# Minibinder design against a bacterial VOC domain-containing protein

Target sequence: MGAHVIHFEVVGKDGPALQSFYSKVFDWTLDTNNPGGYGMYRPGDGEGIAGGIGASQDGGPGHVTFYVHAEDPEATLRRVEAAGGRVLMPLTEIAPETTIALFADPEGHVVGLM

Starting binder sequence: MSEEERVEKMVKILENMIKHSAGNPEVMDIVMPLMIIAAKFFSKEERKKIYEKLMKFLDSSDFDEEFKEKYRKFLKKVFNN

This is the structural model for those sequences.
Amino acid sequence: MGAHVIHFEVVGKDGPALQSFYSKVFDWTLDTNNPGGYGMYRPGDGEGIAGGIGASQDGGPGHVTFYVHAEDPEATLRRVEAAGGRVLMPLTEIAPETTIALFADPEGHVVGLM
Amino acid sequence: MSEEERVEKMVKILENMIKHSAGNPEVMDIVMPLMIIAAKFFSKEERKKIYEKLMKFLDSSDFDEEFKEKYRKFLKKVFNN
């Protein structure tokens, strides 16, 4: 049984331009009602994968990444390391009732686990 | 959970994410948008309390000054607006 991708992020230099691009190309409605104007995409009727599109906040180039849901995240992180990945951030609460971890695959791509 | 408890818990969460960012620009890049998402769930007054506590945390820490300045600018924009 394979785990599911449940969230994605597209972060770059010009957040509003990226948000406009994805909205025009895919007819997405992005919710930017937050202090940073980060664009939240939610698929209709619960099908598809939710995500966010916005600006890099630290002056860097941004990222494109995704989050995989794991029933046993601690075991999954051990498998990540055994398979040649590296844990960048252990399971960490990021909001009430929301916990994630971050790892790098063997080529250094950062992927989230939740 | 009371408002005070929720604010204190979020401060600890944010402190921990900041700590994980140190020496890890890839982590910083990813967690900053997540902090923006989290900030949505707090009132302007609650965000200001969070901001003030995080400034004290940064001021008392021994992180690199360039790293701290990046977070000061970011936190002001998101939590003290």

All structures and effects on binding described here were computed rather than measured, and they may be mistaken.

## The Leu88–Pro90 patch and the loop around Gln57

Round 1 combined H20Y and V27L, and computed binding went up. Binder position 20, in helix 1, still lay against the target's Met89 and Pro90, while position 27, in helix 2, still met Leu88 and Leu102. Larger side chains may have filled this nonpolar patch better, although neither mutation was tested alone. The variant became the parent sequence.

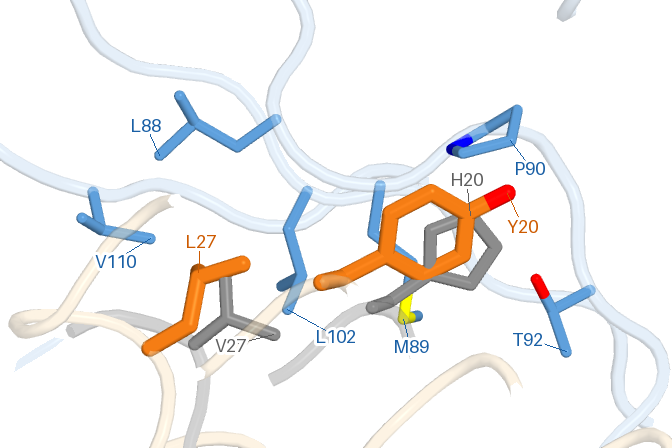
H20Y and V27L near target Leu88, Met89, Pro90 and Leu102, with old side chains in gray, new ones in orange and target residues in blue. The close-ups each come from a single predicted structure, whose polar contacts are dashed; the text goes by what most predictions agree on, which may be fewer bonds.

In round 2, L27V with D29R was predicted to diminish binding. The binder's Val27 kept target Leu88 but lost Leu102. Nearby in helix 2, Asp29 had hydrogen-bonded to target Ser56 and His63, whereas arginine merely rested against Asp58, Gly62 and His63. Removing the like charges of Asp29 and target Asp58 thus brought no net benefit in this pairing, which was discarded.

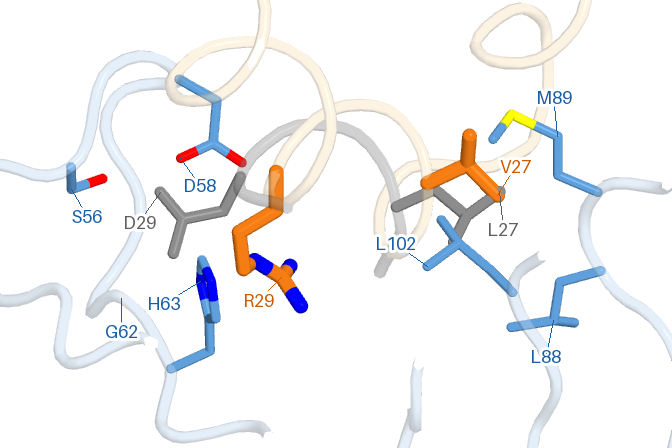
D29R and L27V with target Ser56, Asp58, His63, Leu88 and Leu102.

Round 3, I13L with M32E, came out far behind in the prediction and was dropped. In binder helix 1, Leu13 made fuller contact than isoleucine, reaching target Thr92, Glu93 and Ile94. In helix 2, Met32 had lain against target Gln57 and Asp58. Glutamate added a hydrogen bond to the Gln57 backbone but brought a negative charge close to Asp58, a plausible though unisolated cause of the loss.

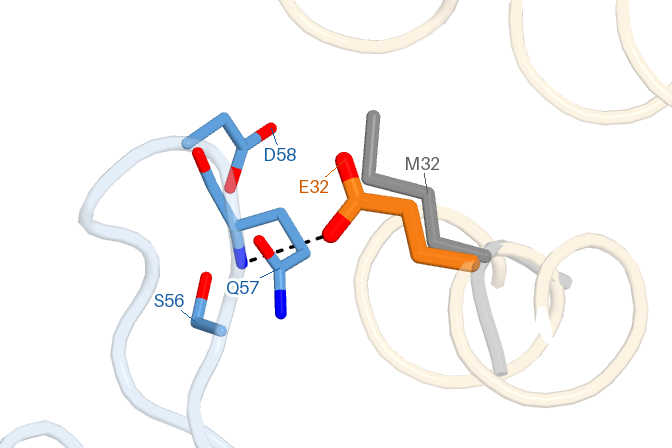
M32E beside target Ser56, Gln57 and Asp58.

## Helix 2 and the contacts on either side

The mutations of round 4, I30P and F41Y, left computed binding about the same. Both lay in binder helix 2. Proline kept isoleucine's contacts with target His63 and Leu102 but lost Val110, and tyrosine covered Ala95 and Pro96 as phenylalanine had. Proline usually strains a helix, but may have been tolerated because it sat near the start of this one. The parent sequence was retained.

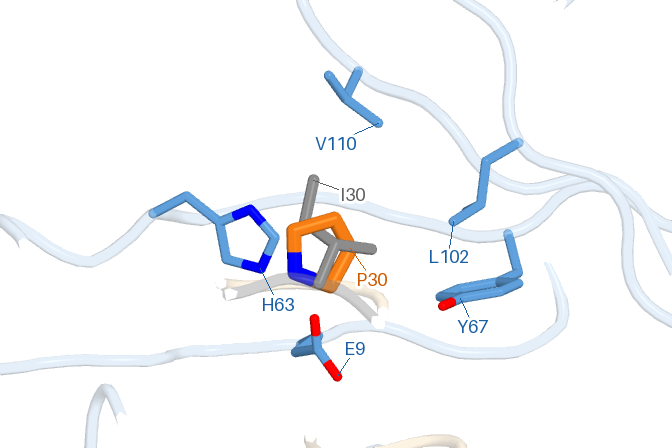
I30P with target His63, Leu102 and Val110.

Round 5 introduced M17I and F74Y, and computed binding fell sharply. Met17, in binder helix 1, had rested on target Ile94, while the shorter, branched isoleucine only grazed Ile94 and Met89. In helix 4, Tyr74 met target Gln57 just as phenylalanine had. Lost reach at position 17 could explain the result, but the added hydroxyl could not be cleared of blame. Neither mutation was kept.

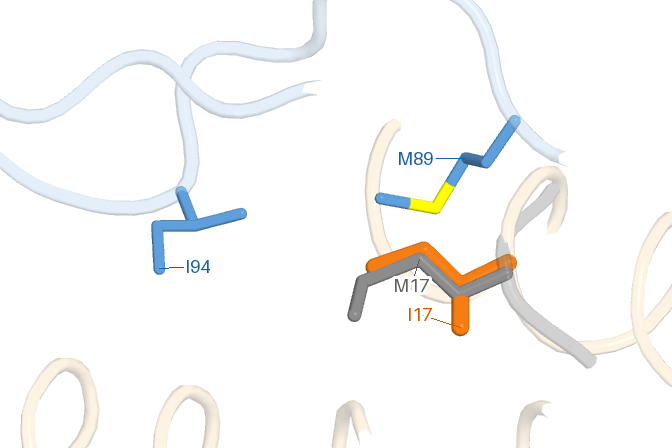
M17I near target Met89 and Ile94.

## Helix 4 and the Ser56–His63 region

In round 6, E26D with F74Q came out behind in the prediction and was set aside. Glu26, in binder helix 2, had formed a salt bridge with target Arg86, but the shorter aspartate found no steady partner. The binder's Gln74 stayed against target Gln57 and added a hydrogen bond to it. That bond did not rescue the pair, and the cost could have come from either position.

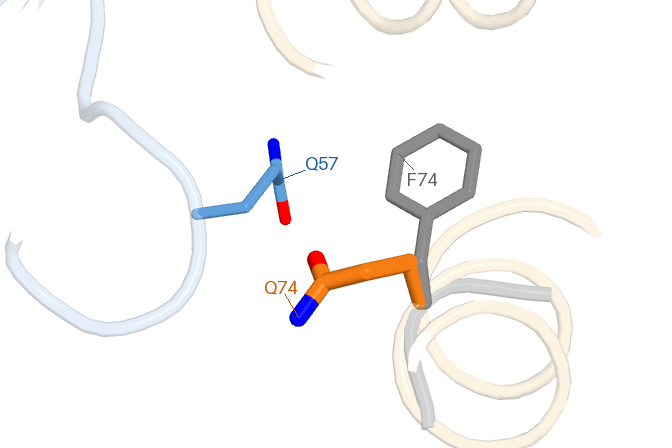
F74Q beside target Gln57.

Round 7 tested F74V alone, which was predicted to diminish binding greatly. Valine still touched target Gln57, so the local contact did not explain the loss. Elsewhere, the binder's Met28 and Asp29 lost contact with target Asp58, and Asp29 lost its hydrogen bond to His63. The phenyl ring may have helped to seat the binder's helices against this region, and Phe74 stayed.

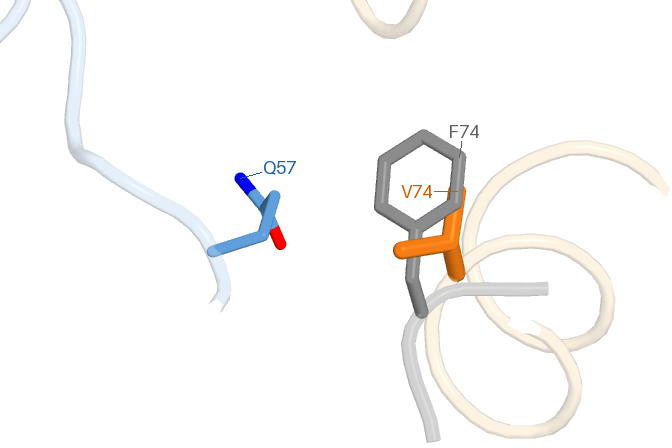
F74V next to target Gln57.

With D29K in round 8, computed binding went down. Lysine exchanged aspartate's hydrogen bonds to target Ser56 and His63 for one to the Gly62 backbone. It formed no salt bridge with target Asp58, and the binder's Lys70 lost its hold on that residue. Together with round 2, this suggested that a long, positive side chain fitted position 29 poorly. The mutation was rejected.

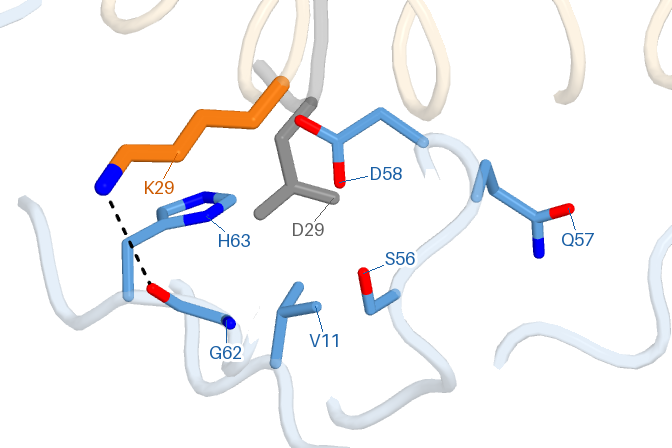
D29K among target Ser56, Asp58, Gly62 and His63.

## The two ends of the interface

Round 9 paired Y20M with N81Y and was predicted to diminish binding. The binder's Met20 touched the same target residues as tyrosine had, Met89 and Pro90. At the binder's C-terminus, Tyr81 settled against target Pro35, which asparagine had only brushed. A flat ring may have suited position 20 better than a flexible chain, though the pairing left this uncertain. The parent sequence was unchanged.

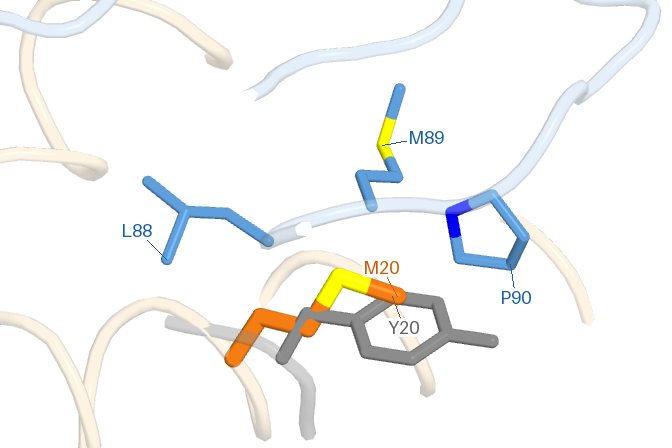
Y20M with target Leu88, Met89 and Pro90.

## Helix 2 across the target's strands

Round 10 brought L27V together with P33R, and the variant came out ahead in the prediction. Pro33, in binder helix 2, had rested against target Tyr38. Arginine kept that contact and reached a salt bridge with Glu9, on a target strand, while replacing proline may also have steadied the helix. The binder's Val27 met target Val110 as well as Leu88 and Leu102. Arginine was the likelier contributor, although it was not isolated. Both mutations entered the parent sequence.

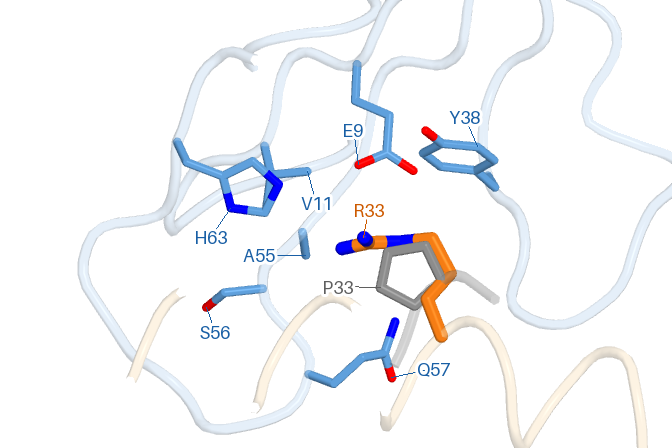
P33R with target Glu9, Tyr38 and His63.

In round 11, M28T with D29A made little difference to computed binding. Binder position 28 only skimmed target Asp58, before and after. Asp29 had by now been touching target Ser56 and His63 and hydrogen-bonding to the Gln57 backbone, whereas alanine just brushed His63. Its contacts therefore seemed dispensable, perhaps because losing them also relieved repulsion from Asp58. The pair was not adopted.

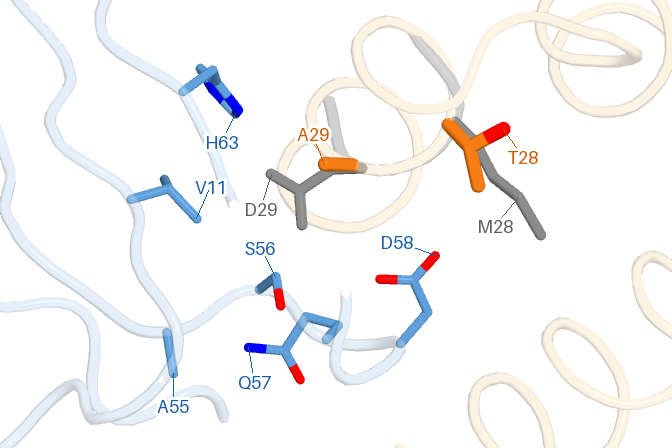
D29A and M28T near target Ser56, Gln57, Asp58 and His63.

## The edges near Ile94 and Asp58

Round 12 tested M10Y, and computed binding was essentially unchanged. Met10, in binder helix 1, had made only glancing contact with target Ile94. Tyrosine lay against Ile94 and Ala95 and hydrogen-bonded to Glu93, but the binder's Val27 lost target Leu102 and Val110. The gain at one site may have been offset at the other, and Met10 remained.

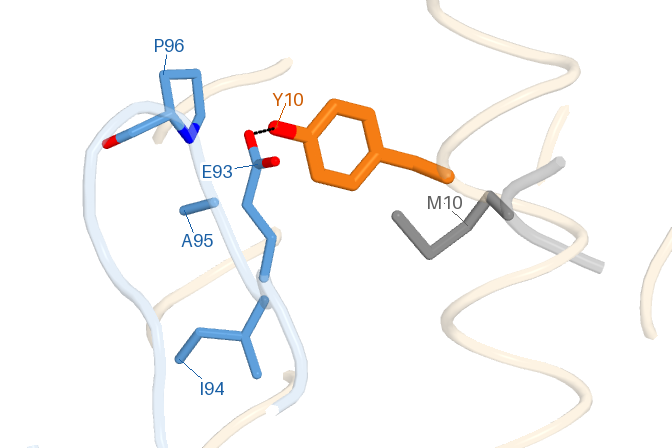
M10Y beside target Glu93, Ile94, Ala95 and Pro96.

I36V and K70Y, in round 13, were predicted to diminish binding severely. Ile36, in binder helix 2, had touched target Pro35, while valine only grazed His63. In helix 4, Lys70 had formed a salt bridge with target Asp58, and tyrosine made no lasting contact. The whole binder shifted, so either mutation might have removed a support for its position. Both were discarded.

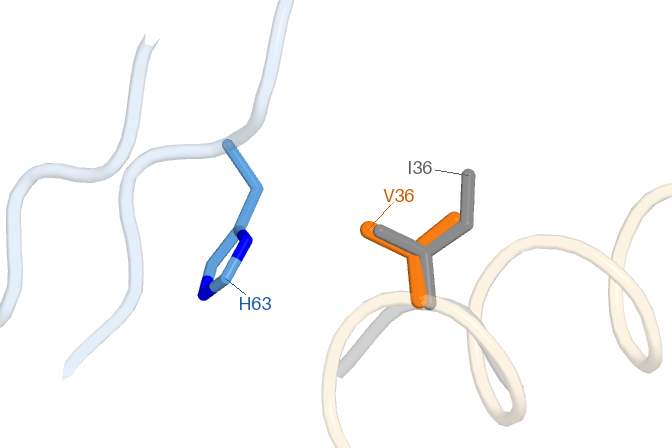
I36V near target His63, with the old binder laid onto the new pose.

## The surface at His63 and Val110

Round 14 made the single mutation E26V, which was predicted to boost binding. In this parent sequence, the binder's Glu26 had lain against target His63 and Val110, without its earlier salt bridge to Arg86. Valine kept the same neighbors, so new contacts did not account for the gain. A small nonpolar side chain probably suited this surface better than a carboxylate, which is costly to remove from water. Val26 was carried forward.

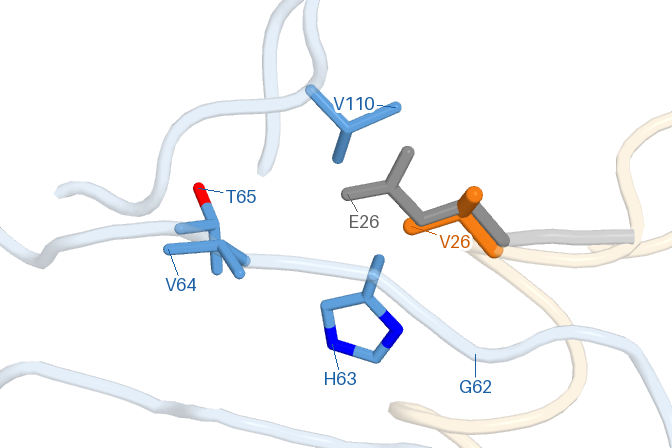
E26V with target His63 and Val110.

## The contacts at Ile94 and Glu9

In round 15, M17Y with K40Y sent computed binding steeply down. The binder's Met17 had spanned target Met89, Thr92 and Ile94, but tyrosine kept only Thr92. In helix 2, Tyr40 leaned on target Pro35, which lysine had hardly reached. The salt bridge from binder Arg33 to target Glu9 also disappeared. A rigid ring at position 17 may have fitted badly and disturbed the wider interface, though K40Y could have contributed. The pair was rejected.

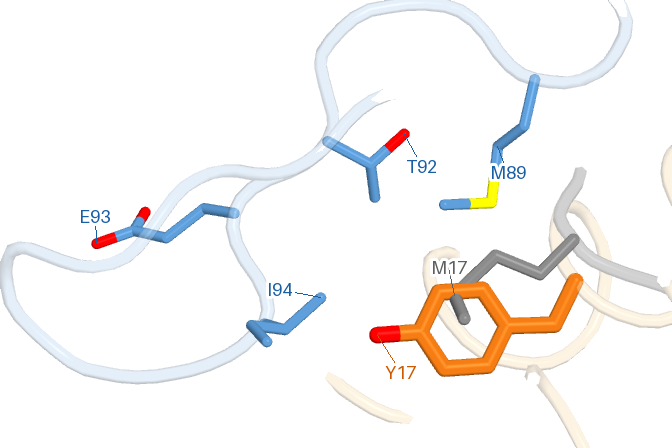
M17Y among target Met89, Thr92 and Ile94.

Round 16, M17Q with R33M, finished far behind in the prediction and was not kept. The binder's polar Gln17 made only faint contact with target Met89 and Ile94, where methionine had nestled. Met33 preserved the contact with target Tyr38 but could not form arginine's salt bridge to Glu9. A nonpolar contact and a charge pair were lost together, so their shares could not be separated.

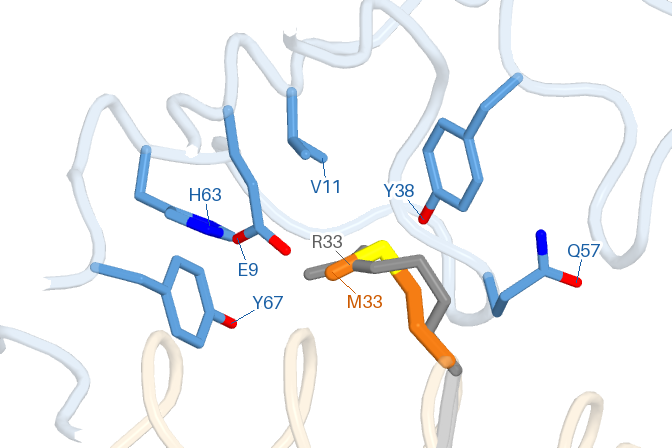
R33M with target Glu9 and Tyr38.

## What the target favored

The best design was the parent sequence established in round 14. It differed from the start by H20Y, E26V and P33R, with position 27 back at valine. Its predicted binding was far better than that of the starting design, and its interface was modelled with confidence.

Final binder sequence: MSEEERVEKMVKILENMIKYSAGNPVVMDIVMRLMIIAAKFFSKEERKKIYEKLMKFLDSSDFDEEFKEKYRKFLKKVFNN

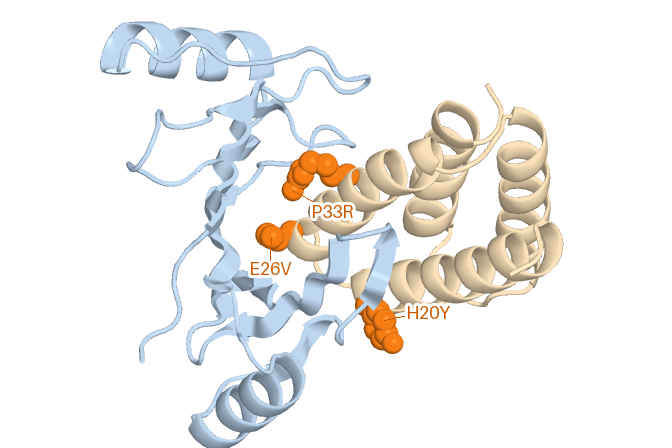
The final complex, with the target in pale blue, the binder in pale orange and side chains that differ from the start as orange spheres.

The predictions favored a largely nonpolar face against the target's strands. In binder helix 1, Tyr20 covered target Met89 and Pro90, and the flexible Met17 spanned Met89, Thr92 and Ile94. In helix 2, Val26, Val27 and Ile30 together covered target His63, Leu88, Leu102 and Val110, while Leu34, Ala38 and Phe41 met Ile94, Ala95, Pro96 and Ile100. Positive side chains were favored where they reached an acid, with binder Arg33 at target Glu9 and Lys70 at Asp58. Binder Met32 and Phe74 were best left in place near target Gln57.

Single mutations gave the firmest guidance, favoring valine over glutamate at binder position 26, phenylalanine over valine at 74 and aspartate over lysine at 29. Paired mutations argued more tentatively against a branched, aromatic or polar replacement for Met17, an acid at position 32, arginine at 29 and removal of either salt bridge. Extra contacts at the edges, from binder positions 10, 13, 40 and 81, brought no predicted gain in the variants that made them.